Side-chain requirements of a minibinder against a bacterial carboxymuconolactone decarboxylase-like protein

The target was a bacterial protein containing a carboxymuconolactone decarboxylase-like domain, with the sequence: MGGPEGPPQPPKRLGAPRQSRGARRNPGGLIMARLTPITGKEQVAAKDHAVVDAIVKSRGALQGPFTLFLHSPELAGRVAHLGAFVRFEGSLDMRVRVLAAMTVARELDALYVWGAQTAAARRMGVPETTITAIRDRHTRGLPPDDAQIVEFTRQLLQKHRVDAAAFRAIQQRFGNDGLIQLTGAIGYYSLLAMTVNACELEAGPGADVLKA

Its largely helical site was engaged by a 76-residue minibinder, whose starting sequence was: GDNYSPAEVARRAKKLRKLVKRLKDALEDGDKKAAAKAKKKARKAIKKYKNSSYSELRHLAFRLESYILFWGYGDH

Backbone model:
Amino acid sequence: MGGPEGPPQPPKRLGAPRQSRGARRNPGGLIMARLTPITGKEQVAAKDHAVVDAIVKSRGALQGPFTLFLHSPELAGRVAHLGAFVRFEGSLDMRVRVLAAMTVARELDALYVWGAQTAAARRMGVPETTITAIRDRHTRGLPPDDAQIVEFTRQLLQKHRVDAAAFRAIQQRFGNDGLIQLTGAIGYYSLLAMTVNACELEAGPGADVLKA
Amino acid sequence: GDNYSPAEVARRAKKLRKLVKRLKDALEDGDKKAAAKAKKKARKAIKKYKNSSYSELRHLAFRLESYILFWGYGDH
């Protein structure tokens, strides 16, 4: 009997990957990340246990970026609050959010985020050709609605601006509220991507490999 | 199907919000039976409303789908 998909353990490196300077395999060392991952509330001060409990309750797991954010518990709680809106409570459909998140991960070379978001994309039936196109930094062959999301996200991240046609397409499709929610999702995943990159958090077991 | 009165949209939205709460609570509580039951109802509602012309109904269907596909996974 499979349990709920709730609190899985943080991923550990399987096998013996090629070592880089400063990397270690053991928990508490550098092989998981440059910071020791916080995988349970016993690793934070008692006054912050409620923050950990809230994160686990709202997400069903304590993994990935939140094992890093919890070195700053109040920040972690605020990021998780935003993330709950982005992932569960906004008005954008799930395909839009995942396409944006994969694009962020590709453009910021965020291995952990890429692995997590491609897994999510596959669970919702996103074709491998779409994943490959985003990995290879193009939109050729994508349905027009998907290409709109990927191009808007890439323009914003690479040029720090979006051209008028890209802006109008998103505005017409989602209205002003949805356009802002899309920028919010892009910002949220960028925050996660920067955190995992700075701390060099390794991708989970079996995750797609992202090459720079 | 797309031709609901405002009162009917409100009634359906109320039912969907209750289903969202039931699914969320079951997942957060670790109640596997309640979660499986709520997921079954959620999948039916998603099929019915994810393409609804009424944005409130459509958005509630998106929330149900998000909990099914994202809660408990490490895809943050």
């Amino acid at each position: 009997m499979g349990g709920p998909e709730g609190p899985p353990q943080p991923p550990k490196r399987l096998g013996a990957p090629r070592q880089s300077r400063g990397a270690r395999r053991n928990p508490g060392g550098l092989i998981m990340a440059r910071l020791t991952p916080i995988t349970g509330k016993e690793q934070v001060a008692a006054k912050d246990h409620a923050v950990v409990d809230a994160i686990v309750k709202s997400r069903g797991a304590l993994q990935g970026p939140f094992t890093l954010f919890l070195h700053s518990p109040e920040l972690a709680g605020r990021v998780a609050h935003l993330g709950a809106f982005v992932r569960f409570e906004g008005s954008l459909d799930m395909r839009v959010r995942v396409l944006a998140a994969m694009t962020v991960a590709r453009e910021l070379d965020a291995l952990y985020v890429w692995g997590a978001q491609t897994a999510a994309a596959r669970r919702m039936g996103v074709p491998e050709t779409t994943i490959t196109a985003i990995r290879d930094r193009h939109t050729r062959g994508l349905p027009p609605d998907d290409a709109q999301i990927v191009e808007f996200t890439r323009q914003l991240l690479q040029k720090h601006r979006v051209d008028a046609a890209a802006f109008r397409a998103i505005q017409q499709r989602f209205g002003n509220d949805g356009l802002i929610q899309l920028t919010g999702a892009i910002g949220y995943y960028s925050l996660l991507a920067m955190t995992v990159n700075a701390c060099e958090l390794e991708a989970g077991p079996g995750a797609d490999v992202l090459k720079a | 199907g797309d031709n609901y009165s405002p009162a009917e949209v409100a009634r359906r939205a109320k039912k969907l919000r209750k289903l969202v709460k039931r699914l969320k609570d079951a997942l957060e509580d670790g109640d596997k039976k309640a979660a499986a039951k709520a997921k079954k109802k959620a999948r039916k509602a998603i099929k019915k409303y994810k393409n609804s012309s009424y944005s409130e109904l459509r958005h509630l269907a998106f929330r149900l789908e998000s909990y099914i596909l994202f809660w408990g996974y490490g895809d943050h």

On the target, the site included Lys57 to Gly60, Arg87 to Met94 and Tyr112 to Met124, which the binder met chiefly with its third helix and C-terminal loop. Each mutant was compared with the best design so far, termed the template. All structures and effects described here are model predictions, untested by experiment.

1. When E65F was introduced, the predicted complex was weaker. In the binder's third helix, Glu65 had packed on target Met94, and phenylalanine also reached Met124. However, binder Asp75 exchanged target Ala116, Gln117 and Ala120 for Arg59 and Phe66, a rearrangement that may have outweighed the added packing.

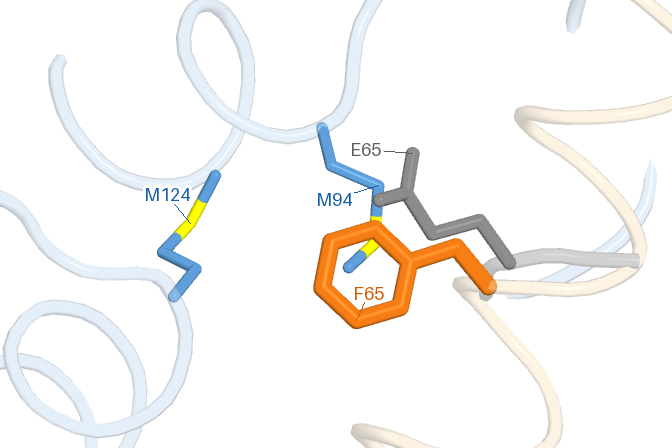
E65F beside target Met94 and Met124, with the old side chain gray, the new one orange and target residues blue. These views use one predicted model apiece and draw its polar contacts as dashes; the discussion ignores those that don't recur across predictions.

2. With E28Q, computed binding held steady, and the template was kept. Both side chains at this first-helix position packed on target Lys57, suggesting that the negative charge contributed little.

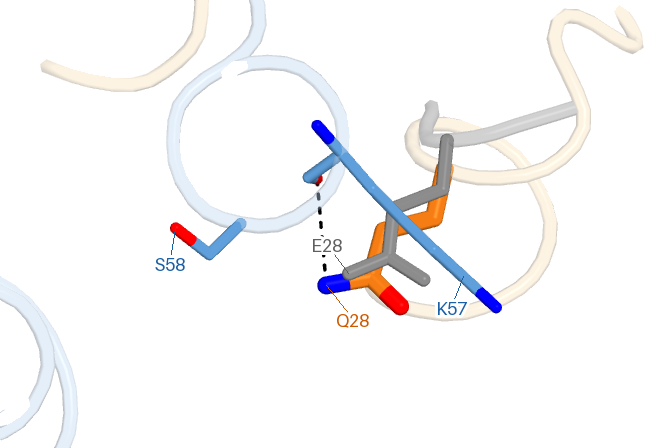
E28Q with target Lys57 and Ser58.

3. Y73K was tried next; binding rose, according to the model, and this mutant became the template. In the binder's loop, Tyr73 had packed on target Arg123, whereas lysine only grazed Ser58, Arg59 and Arg123. The pose shifted, bringing binder Tyr67 against target Glu89 and binder Trp71 against target Lys57. The benefit probably lay in this repositioning.

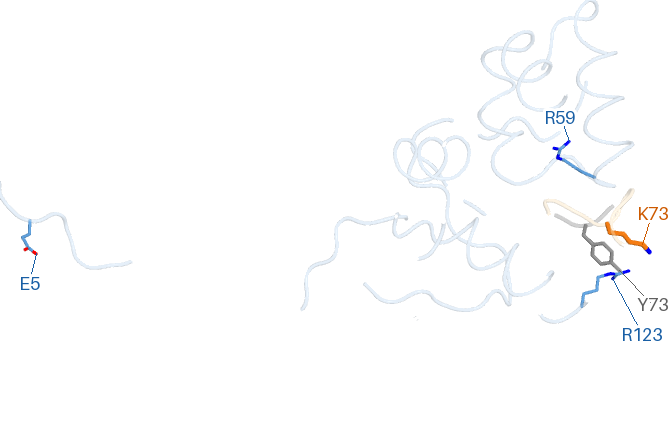
Y73K with target Glu5, Arg59 and Arg123.

4. Swapping in G74E gave a weaker predicted binder. The backbone of loop residue Gly74 had hydrogen-bonded to target Arg59 and Arg87; glutamate lost those bonds and merely brushed Gln63, Tyr112 and Ala116. Binder Trp71 also lost its hold on target Phe88 and the Lys57 backbone. Glycine's small size and flexibility may have suited this loop.

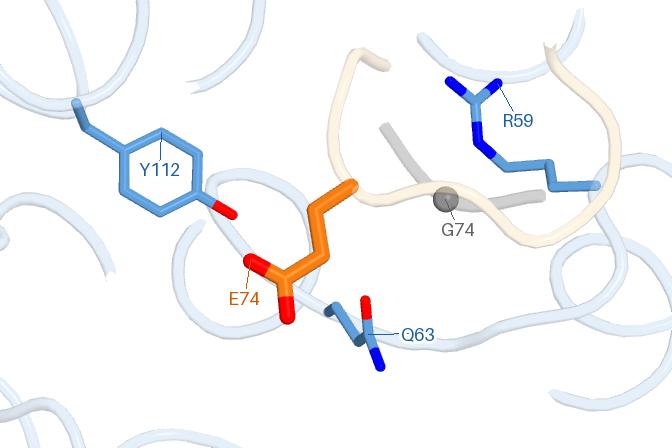
G74E with target Arg59, Gln63 and Tyr112.

5. S66I in the binder greatly weakened predicted binding. Ser66, in the third helix, had rested against target Phe88 and Met94. The mutant could not be placed reliably, so its contacts were unknown, but the branched isoleucine may have been too bulky.

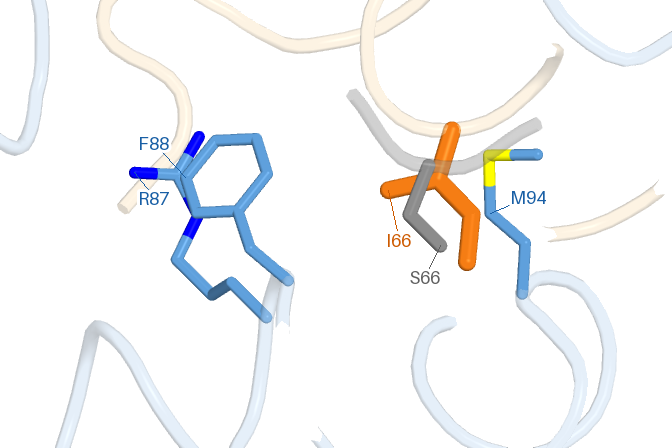
S66I with target Arg87, Phe88 and Met94.

6. When S66I and W71H were introduced together, the modelled complex was much weaker. Loop residue Trp71 had packed on target Lys57, Ser58 and Phe88 and hydrogen-bonded to the Lys57 backbone. Again no trustworthy pose emerged, and since S66I alone had done likewise, the histidine could not be judged.

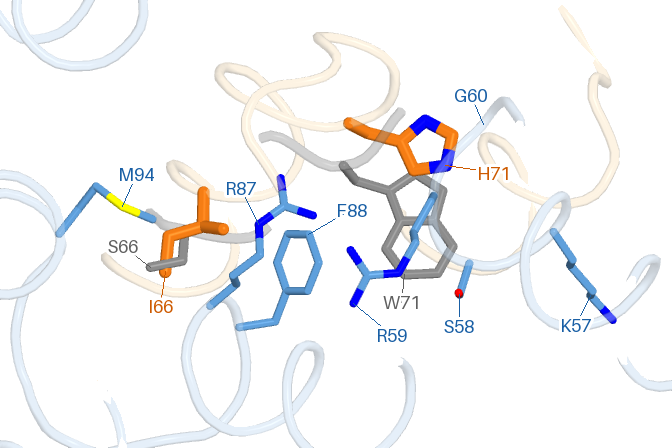
W71H and S66I with target Lys57 to Gly60, Arg87, Phe88 and Met94.

7. With D75P and H76F, computed binding improved, and both mutations entered the template. At the binder's tip, Asp75 had formed a salt bridge with target Arg59; proline instead packed on Ala116, Gln117 and Ala120. His76 had lain against target Ala116, Ala119 and Ala120, whereas phenylalanine settled among Pro65, Tyr112, Val113, Ala116, Gln117 and Leu192. Nonpolar rings plausibly suited this mostly hydrophobic surface, although neither mutation could be credited separately.

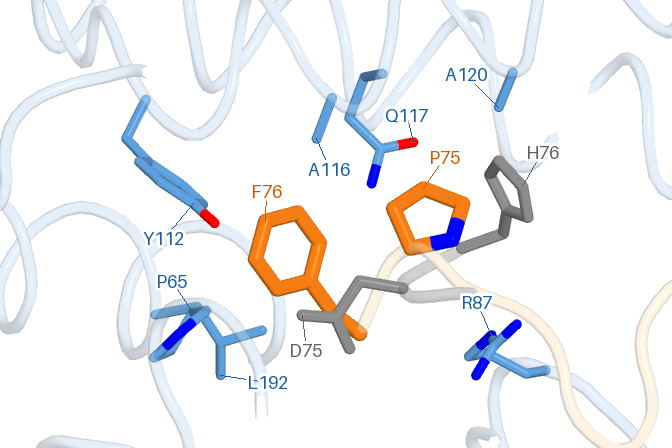
H76F and D75P with target Pro65, Arg87, Tyr112, Ala116, Gln117, Ala120 and Leu192, the earlier binder superimposed on the mutant's pose.

8. F62E and G74R were tried together; modelled binding dropped sharply. Phe62, in the third helix, had packed on target Asp93, and glutamate put a negative charge beside that acid. Arg74 lost glycine's backbone bond to target Arg87 and brought a positive charge near it. Binder Arg63 and Tyr67 also released target Glu89. Either repulsion, or the loss of glycine, could have contributed.

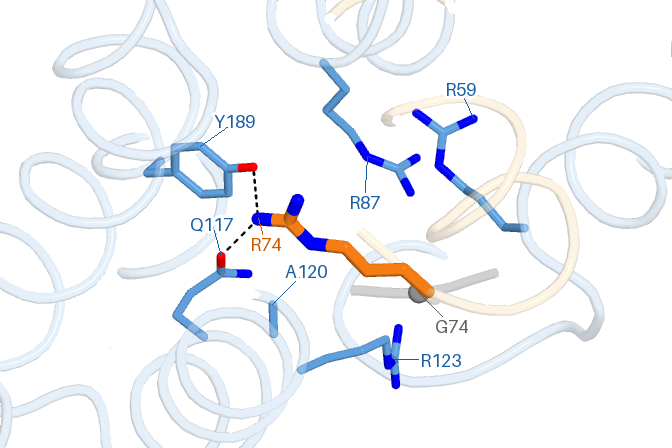
G74R with target Arg59, Arg87, Gln117, Ala120, Arg123 and Tyr189.

9. Swapping in G74D and F76W lowered predicted affinity. Asp74 made a backbone bond to target Arg59 in place of glycine's bond to Arg87. Trp76 occupied much the same pocket as phenylalanine, gaining target Phe66 and losing Gln117. These contacts did not explain the decline, though it echoed the earlier replacements of Gly74.

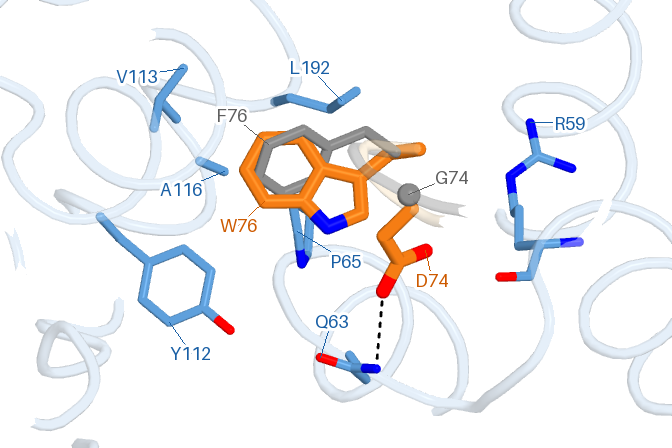
F76W and G74D with target Arg59, Gln63, Pro65, Tyr112, Val113, Ala116 and Leu192.

10. W71Y in the binder weakened computed binding. Tyrosine preserved the packing on target Lys57, Ser58 and Phe88 but lost the hydrogen bond to the Lys57 backbone. Tryptophan's ring NH was apparently better placed to donate it.

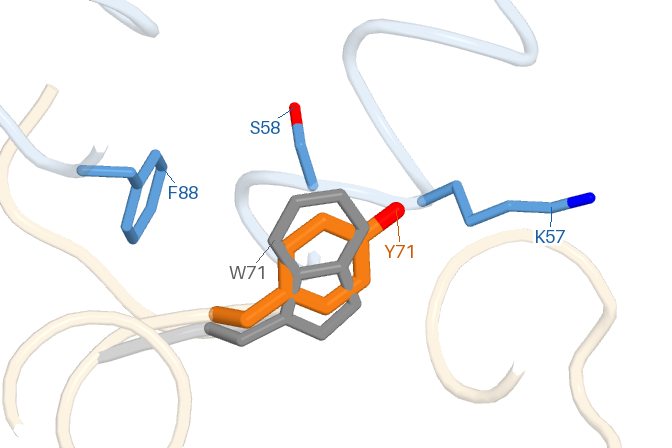
W71Y with target Lys57, Ser58 and Phe88.

11. When L69F was introduced, the predicted complex was tighter, and the mutation was carried forward. Leu69, late in the third helix, had touched only target Met94. Phenylalanine also packed on Arg123 and Met124, and its backbone hydrogen-bonded to Arg123. The flat ring seemed well matched to the pliable methionines and arginine's long side chain.

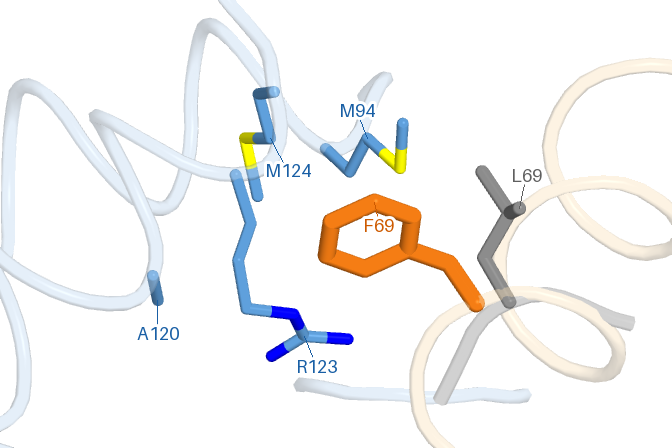
L69F with target Met94, Ala120, Arg123 and Met124.

12. With Y67A and F69W, modelled binding deteriorated. In the third helix, Tyr67 had packed on target Phe88 and Glu89 and hydrogen-bonded to the latter; alanine scarcely reached Phe88. Binder Arg63 also lost its salt bridge to target Glu89. Trp69 kept phenylalanine's packing partners but not the backbone bond to target Arg123. Either mutation could have been responsible.

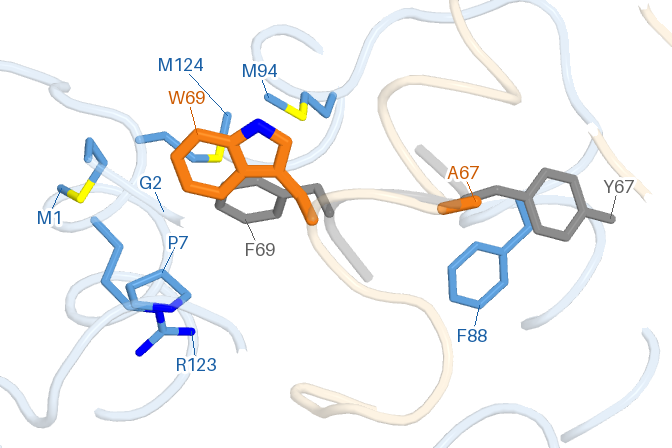
F69W and Y67A with target Met1, Gly2, Pro7, Phe88, Met94, Arg123 and Met124.

13. F62Y was tried; binding held steady in the model, and the template stood. Tyrosine kept the packing on target Asp93 and extended it to Ser91 and Leu92, but its hydroxyl gained no hydrogen bond to the target. Either ring appeared adequate.

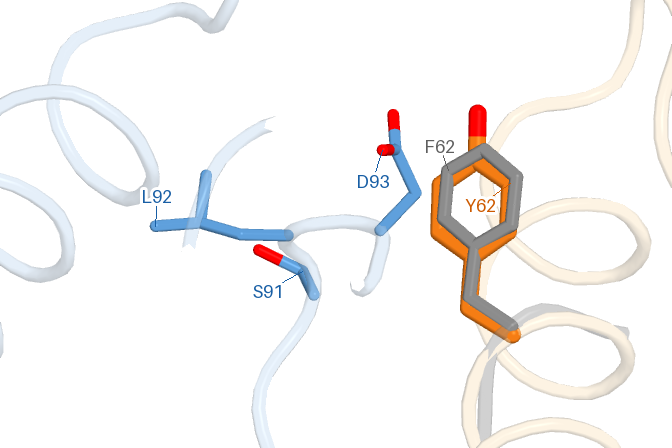
F62Y with target Ser91, Leu92 and Asp93.

14. Swapping in G72W left a weaker predicted binder. Tryptophan retained this loop glycine's backbone bond to target Ser58, packed on Ser58, Arg59 and Gly60, and hydrogen-bonded to the Lys57 backbone. However, binder Trp71 lost its own bond to that backbone, and binder Pro75 its bond to target Gln117. The added bulk may have disturbed established contacts.

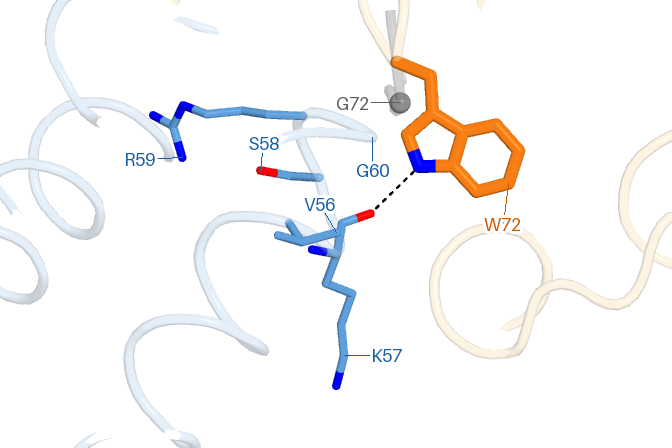
G72W with target Val56 to Gly60.

15. E65L in the binder left computed binding essentially unchanged and was not retained. Leucine packed on target Met94 as glutamate had, while binder Phe70 lost touch with target Met124. As with E65F, greater hydrophobicity here offered no evident advantage.

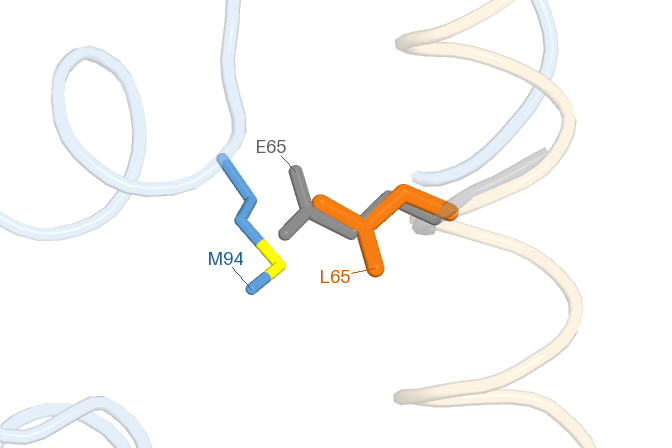
E65L with target Met94.

The best design overall combined L69F, Y73K, D75P and H76F. It was predicted to bind far better than the starting design, through a confidently modelled interface, and had the sequence: GDNYSPAEVARRAKKLRKLVKRLKDALEDGDKKAAAKAKKKARKAIKKYKNSSYSELRHLAFRLESYIFFWGKGPF

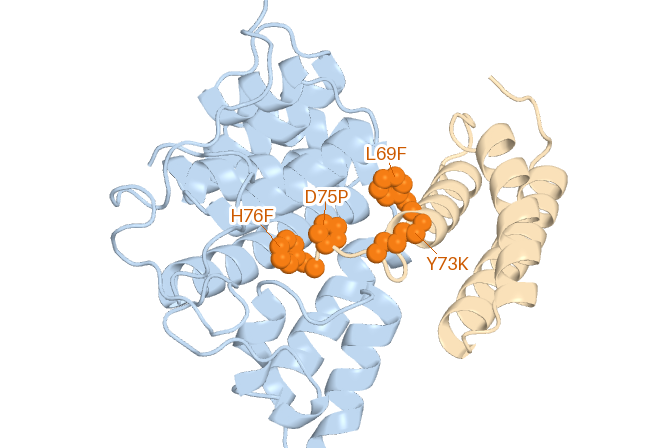
The final complex, with the target pale blue, the binder pale orange and side chains differing from the start shown as orange spheres.

The predictions favored an interface carried by the binder's third helix and terminal loop. Phe69 covered target Met94, Arg123 and Met124, alongside the unvaried Phe70, while Trp71 supplied both a ring and a hydrogen-bond donor near target Lys57. Pro75 and Phe76, tested as a pair, suited the nonpolar surface around target Tyr112, Ala116, Ala120 and Leu192. The favored designs also kept binder Arg63 and Tyr67 as polar partners for target Glu89, a small serine at 66, and glycines at 72 and 74. Lysine was preferred to tyrosine at 73, probably indirectly, and position 62 accepted either phenylalanine or tyrosine.

The models argued against bulk at binder positions 66 and 72, phenylalanine at 65, tyrosine at 71, replacement of Gly74 and, less conclusively, like charges beside target Asp93 or Arg87. Additional contacts did not by themselves improve predicted binding, particularly when they came at the expense of existing ones.